Researcher: The target is a gene transfer agent protein from Sphingomonadales.

Target sequence: MSDFVDLFTPSQDAVIAKLKAGVPPALGSVHQHVKQDTQPPFVMVGSIDAANEGSKGAQAENMTVELHFVTRGPSRAPLMALMHAARVCLEGAALEADGIAFQRPIYLGATVSNAGADGVTYAGISTFEFIAEPA

Starting nanobody sequence: QVQLVESGGGLVQPGGSLRLSCAASGFTISDYALTWVRQAPGKGPEWIATILVAGFPMYADSTKGRFTISRDNAKNTLYLQMTSLKPEDTALYYCARGFSQDGDKIYLYYRGPGTQVTVSS

A model of the two together, with the target as the first chain:
């Protein structure tokens, strides 16, 4: 079989599904793509990168997923709460997609900022990694 | 091929300004978070700024109010505008696509060769 399996789309969809199920809506909305009029607080999947982990005849890829977080308010605490909620629901989670086997995500780290130029917008980024392969 | 090439570094007096550029090829910069990291001699890398896919900037405390990250999507180029430069800003500055930070540890997935900034009287 010459069938190379798309691992990007099911990885993104599985991460979004876990975030939507686990992140309380009061902390922020979950997005695959943020439009210009989308209001904080939110978390989005910023990018997915893949590195080959397979062998001849056995496709497997190490997926690295960046999550981007934006909140607005008088302090950074809501940003950190949203980032924590995302970590809790994703680190070690059983990801699911038809025809795909996932290893459980590992948390690689995060960065948070002070308030932006408007004094009230806070942003953060966190990164997770997991192996995906056709099942 | 992902390629990042920094330029615009140089020697500047304290209080001066510089604008660093990072020309990207092999990918569209608006699809990724892009980052500036610096490394002074004998020190570990220091995260400086990131611009998220949605265009929101993030800055390290050490450069708050003095540095501005921006991008020009038409030119596929990332910028760092530096003002009020201090001797402690002397470092090799890298742009990067993809990084993770665990406490003080920084991992860069794709980076350029860097551009030197030297702040000295």
């Amino acid at each position: 079989m010459s069938d190379f399996v798309d691992l990007f789309t099911p990885s993104q969809d599985a991460v979004i599904a876990k975030l939507k199920a686990g992140v309380p809506p009061a902390l922020g909305s979950v997005h695959q793509h943020v439009k210009q009029d989308t209001q904080p607080p939110f978390v989005m999947v910023g990018s997915i990168d893949a590195a080959n982990e397979g062998s001849k005849g056995a496709q497997a890829e190490n997926m690295t997923v960046e999550l981007h977080f934006v909140t607005r308010g008088p302090s950074r605490a809501p940003l950190m709460a949203l980032m924590h909620a995302a970590r809790v629901c994703l680190e070690g989670a059983a990801l699911e997609a038809d025809g795909i086997a996932f290893q459980r995500p590992i948390y690689l780290g995060a960065t948070v900022s002070n308030a932006g130029a408007d004094g009230v917008t806070y942003a953060g980024i966190s990164t997770f990694e997991f192996i995906a392969e056709p099942a | 091929q992902v390629q990042l090439v920094e330029s615009g570094g140089g020697l500047v007096q304290p209080g001066g300004s510089l604008r660093l550029s990072c020309a990207a090829s092999g990918f569209t910069i608006s699809d990724y978070a892009l980052t500036w990291v610096r490394q002074a001699p004998g020190k570990g890398p220091e995260w400086i700024a990131t611009i998220l896919v949605a265009g929101f900037p993030m800055y390290a405390d050490s450069t708050k109010g003095r540095f501005t990250i921006s991008r020009d999507n038409a030119k596929n180029t990332l910028y760092l505008q530096m003002t009020s430069l201090k001797p402690e800003d002397t470092a090799l500055y890298y742009c990067a696509r993809g990084f993770s930070q665990d406490g003080d540890k920084i991992y860069l997935y794709y980076r350029g060769p860097g551009t030197q900034v030297t702040v000295s009287s």

Modeller: The structures are computer models, and every effect on binding is predicted from them, not measured.

Researcher: What does F56V/R97Y, in the binder's CDR2 and CDR3, do?

Modeller: Predicted binding is greatly reduced. In the starting design, binder F56 rests against target F42, V70 and T121, while binder R97 forms a salt bridge with target D49. Valine has much less reach than phenylalanine, and tyrosine has no positive charge. The variant has no reliable modelled placement, and either mutation, or both, could be responsible.

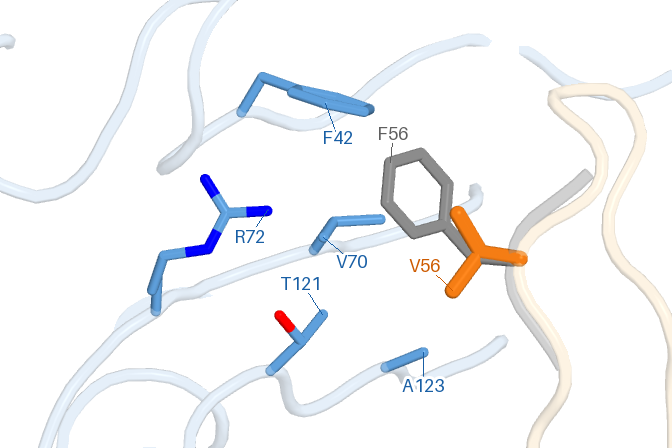
F56V is overlaid on the starting pose, with the old side chain gray, the new one orange, and target residues including F42, V70 and T121 blue. These views use one predicted model apiece and draw its polar contacts as dashes; the discussion ignores those that don't recur across predictions.

Researcher: How about Y32F in CDR1?

Modeller: Predicted binding is essentially unchanged, so the starting design remains the parent, the one each mutation builds on. Both rings lie against target S47, which suggests that the tyrosine hydroxyl adds little.

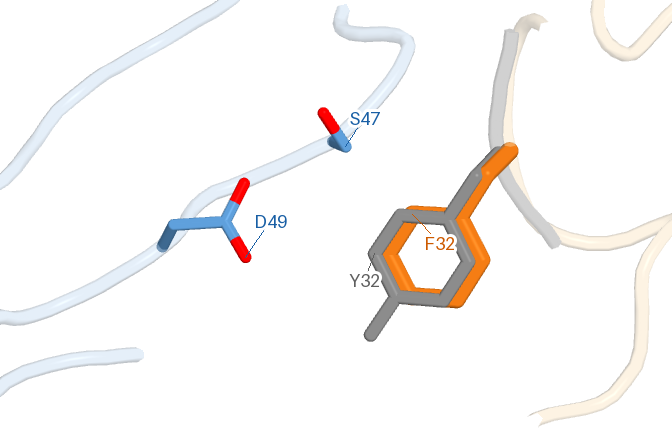
Y32F is shown beside target S47 and D49.

Researcher: And M58L in CDR2?

Modeller: It scores far below the parent. Binder M58 nestles against two stretches of the target, T111 to S113 and A123 to I125, whereas the leucine design has no dependable pose. Both side chains are hydrophobic, so shape is the likely issue: a flexible, unbranched methionine may settle where a forked leucine cannot.

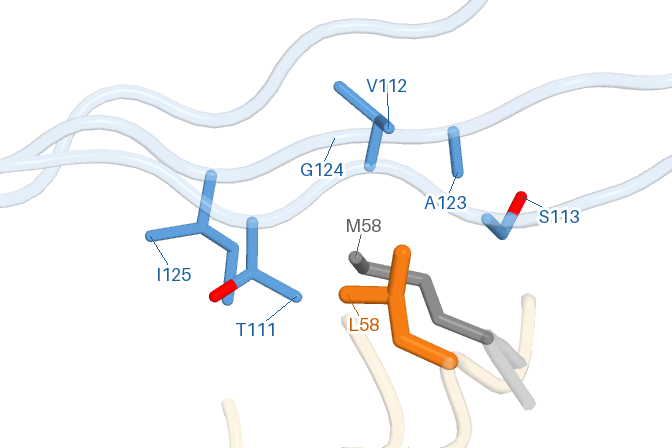
M58L is shown with target T111 to S113 and A123 to I125.

Researcher: What happens with A54I, in the same loop?

Modeller: Computed binding goes down. Binder A54 has no consistent contact with the target, so a lost interaction does not explain this. With isoleucine the binder's placement becomes uncertain, perhaps because there is little room for a larger, branched side chain.

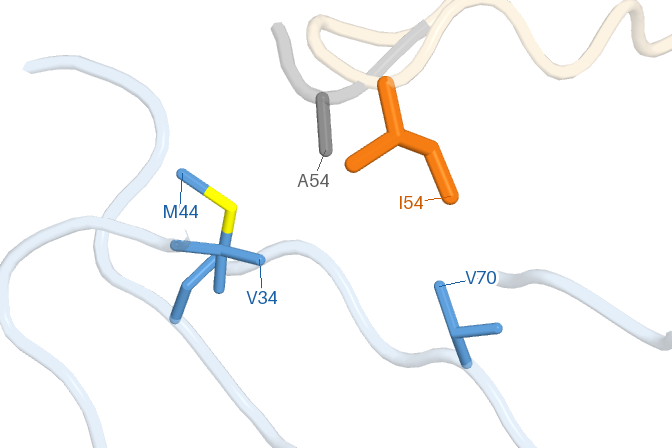
A54I is shown near target V34, M44 and V70.

Researcher: How does L52G, also in CDR2, compare?

Modeller: Predicted affinity decreases sharply. Binder L52 sits against H68 and I125 on the target's strands. Glycine removes that nonpolar side chain and makes the backbone more flexible, and either effect might explain why no convincing pose emerges.

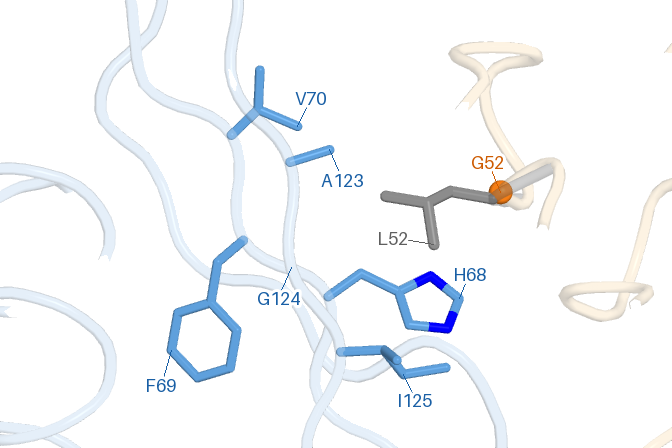
L52G is overlaid on the parent's pose, near target H68, V70 and I125.

Researcher: What about the CDR2 pair L52N/F56H?

Modeller: That design underperforms badly in silico, with no trustworthy pose. The parent's leucine meets target H68 and I125, and its phenylalanine meets target F42, V70 and T121. The replacements are roughly similar in size but more polar, which probably suits this largely hydrophobic surface poorly. Their separate effects cannot be told apart.

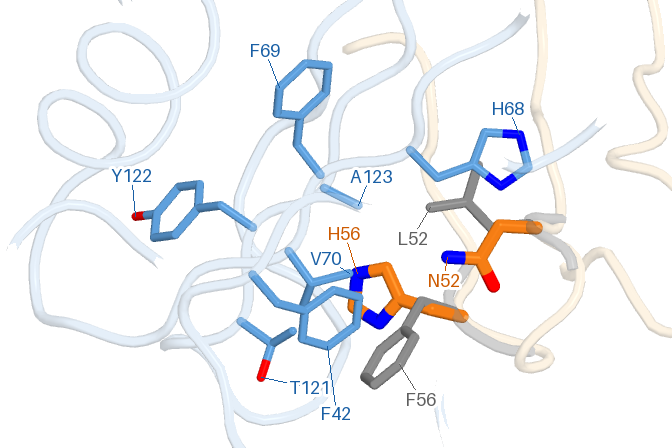
L52N/F56H is overlaid on the parent's pose, with target F42, H68, V70 and T121.

Researcher: What does V53I do in that loop?

Modeller: Predicted binding is improved, and this design becomes the parent. Binder I53 touches the same target residues as valine does: M44, G46 and H68. Isoleucine keeps the branch next to the backbone and adds one carbon, so it plausibly fills more of the space over G46, which has no side chain.

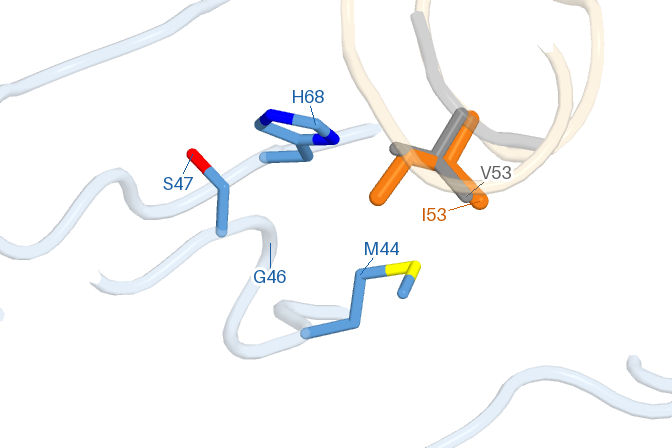
V53I is shown with target M44, G46, S47 and H68.

Researcher: From there, what does I53L/M58I in CDR2 give?

Modeller: A large drop in computed binding. In the parent, binder I53 meets target M44, G46 and H68, and binder M58 covers target T111 to S113, A123 and G124. The variant cannot be placed with confidence, although both positions stay hydrophobic. That fits the idea that branching is unwelcome at 58, but moving the branch at 53 could also contribute.

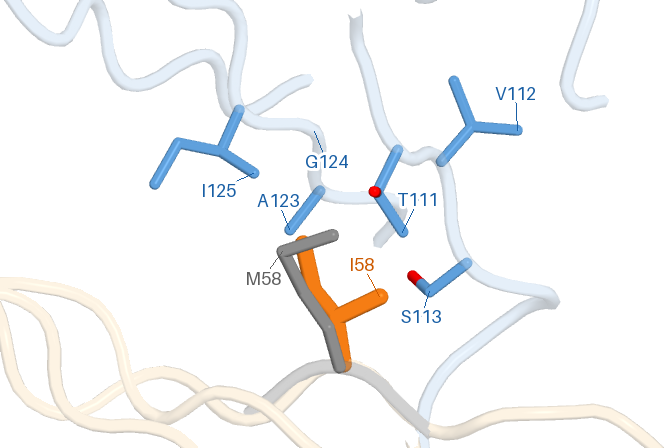
M58I is overlaid on the parent's pose, beside target T111 to S113 and A123 to I125.

Researcher: And L52W, back at the start of that stretch?

Modeller: It scores far below the parent. Leucine's fit against target H68 and I125 gives way to an uncertain pose, and tryptophan's double ring may simply be too large. Taken with the glycine design, this suggests that the site prefers a medium-sized nonpolar side chain.

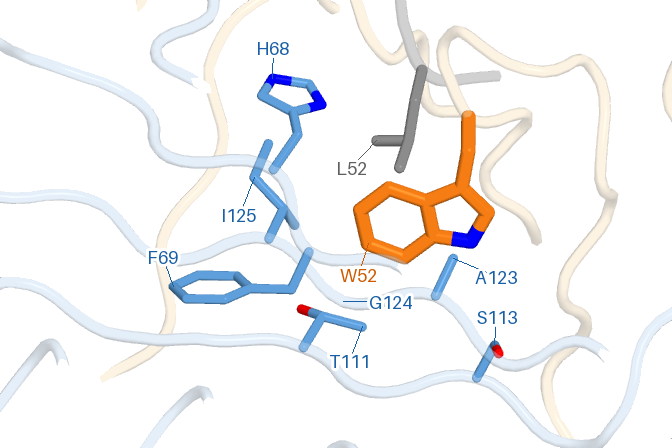
L52W is shown with target residues including H68, T111 and I125.

Researcher: Returning to CDR1, how does Y32M fare?

Modeller: Predicted affinity decreases steeply. Tyrosine lies against target S47, but methionine only grazes it. Since phenylalanine keeps both the contact and the predicted binding, a flat aromatic ring seems to be what matters here.

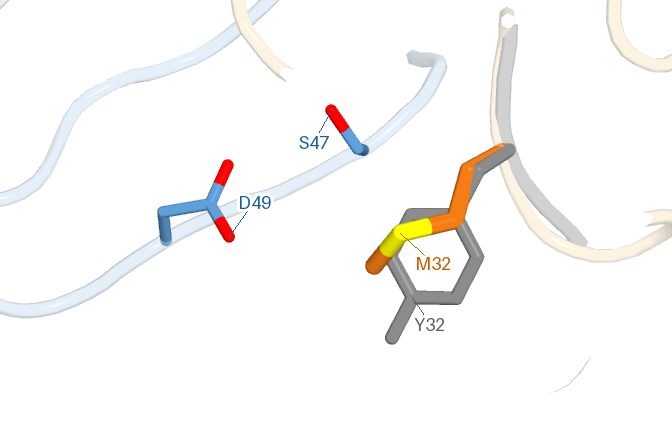
Y32M is shown beside target S47 and D49.

Researcher: What about Y59H in CDR2?

Modeller: It scores about level with the parent and is not carried forward. Binder Y59 just brushes the target loop residues S113 and N114, and histidine keeps a faint touch on S113. So marginal a contact probably makes the choice between these rings unimportant.

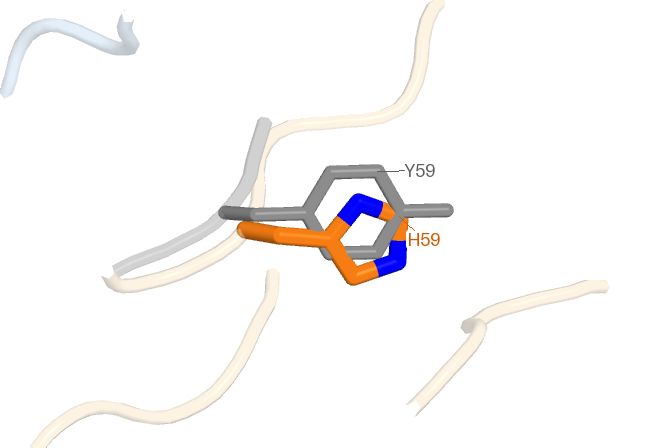
Y59H is shown with no target residue close enough to be drawn.

Researcher: And A54V, in the same loop?

Modeller: Computed binding goes down a long way. In this parent, binder A54 skims target V34 and F42. Valine makes fuller contact with V34, but binder F56 leaves target F42 and V70 for G116 and A123. The added bulk appears to cost the nearby ring its hydrophobic seat. Both this and A54I point toward keeping position 54 small.

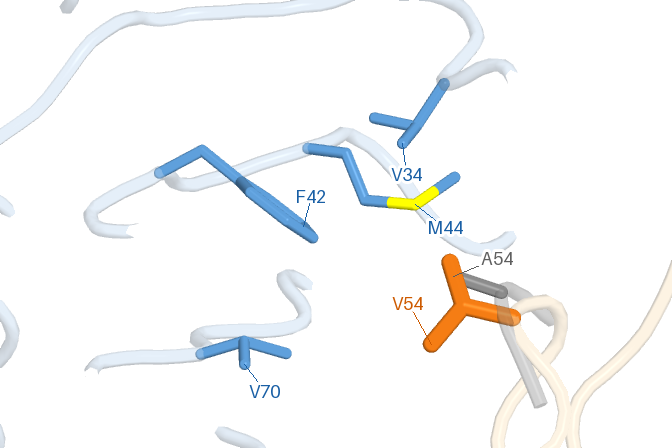
A54V is shown with target V34, F42, M44 and V70.

Researcher: What does S100T do in CDR3?

Modeller: It outperforms the parent in silico and is carried forward alongside V53I. Serine sits against target T127, while threonine leans on target L108. Threonine retains a hydroxyl and adds a methyl group, which may give that leucine a better nonpolar partner.

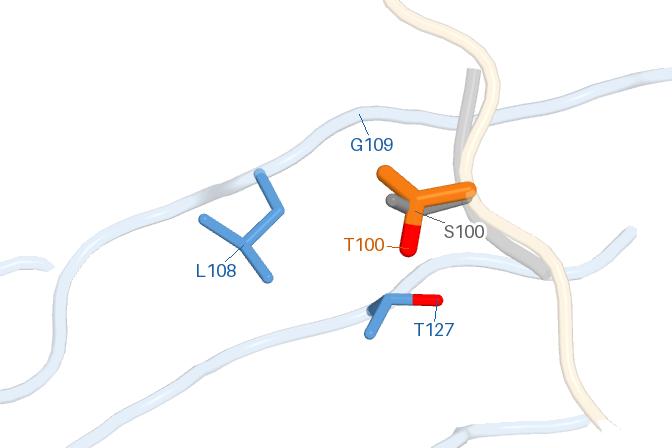
S100T is shown with target L108, G109 and T127.

Researcher: How about K105G, further along CDR3?

Modeller: Predicted binding is reduced, so the lysine stays. Neither residue makes a persistent contact with the target, which leaves the result unexplained by contacts. Extra loop flexibility or the lost charge might play a part.

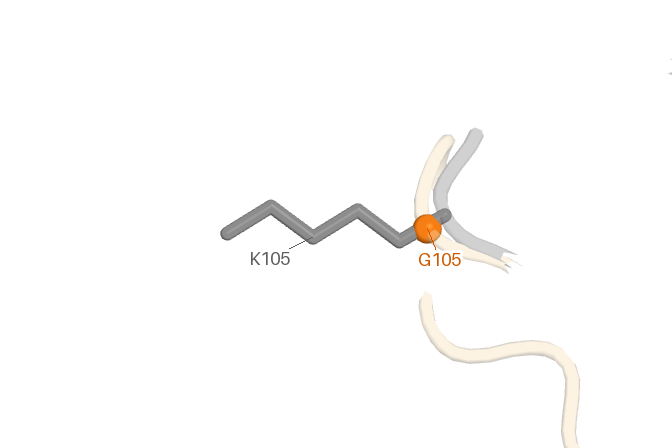
K105G is shown with no target residue within drawing distance.

Researcher: And the CDR3 pair F99L/Y109G?

Modeller: Predicted affinity increases, and both mutations are kept. Binder L99 retains the phenylalanine's contacts with target T111 and I125, and its backbone makes hydrogen bonds to target E66 and T127 that the parent lacks. Binder G109 gives up the tyrosine's contact with target T64, while binder T100 now touches and hydrogen-bonds to target T127. The loop may settle more snugly against the strands, but neither mutation can be credited alone.

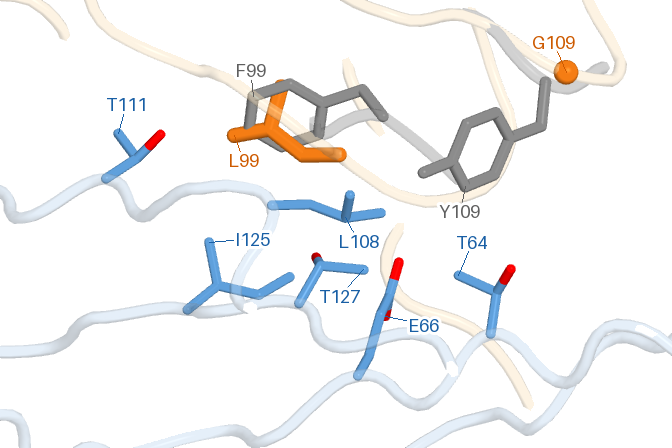
F99L/Y109G is shown with target T64, E66, T111, I125 and T127.

Researcher: Which design comes out best overall?

Modeller: The one carrying V53I/F99L/S100T/Y109G. Its predicted binding is far better than that of the starting design, and its interface is modelled with confidence.

Its sequence is: QVQLVESGGGLVQPGGSLRLSCAASGFTISDYALTWVRQAPGKGPEWIATILIAGFPMYADSTKGRFTISRDNAKNTLYLQMTSLKPEDTALYYCARGLTQDGDKIYLGYRGPGTQVTVSS

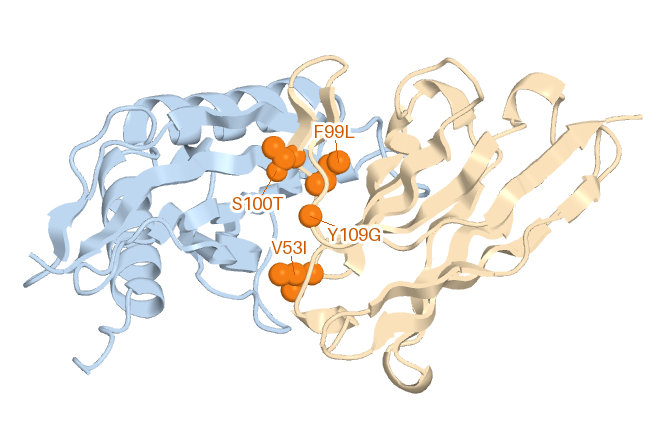
The whole final complex is shown with the target pale blue, the binder pale orange, and V53I/F99L/S100T/Y109G marked by orange spheres.

Researcher: So what does this target want from a binder?

Modeller: The predictions favor closely fitted hydrophobic side chains from CDR2 across the target's strands. That means leucine at binder 52 against target H68 and I125, isoleucine at 53 over target M44 and G46, and unbranched methionine at 58 spanning target T111 to S113 and A123 to I125. Binder F56 against target F42 and V70 also looks worth keeping, though it is only ever mutated alongside another residue. Position 54 does best as alanine, and CDR1 needs an aromatic ring at 32 beside target S47.

In CDR3, they favor threonine at 100 by target L108 and T127, and leucine at 99 together with glycine at 109. The best design also retains the salt bridge from binder R97 to target D49 and hydrogen bonds from binder Q101 to target A110 and T111. From the framework, W47 touches target T111 and D61 hydrogen-bonds to target N114. None of these retained contacts is tested on its own.

The predictions argue against extra bulk at binder 54, branching at 58, a very small or very large residue at 52, making 52 and 56 polar together, losing the ring at 32, and glycine at 105. On this surface, even a swap between similar hydrophobic residues can cost a great deal of predicted binding, so shape deserves as much attention as chemical class.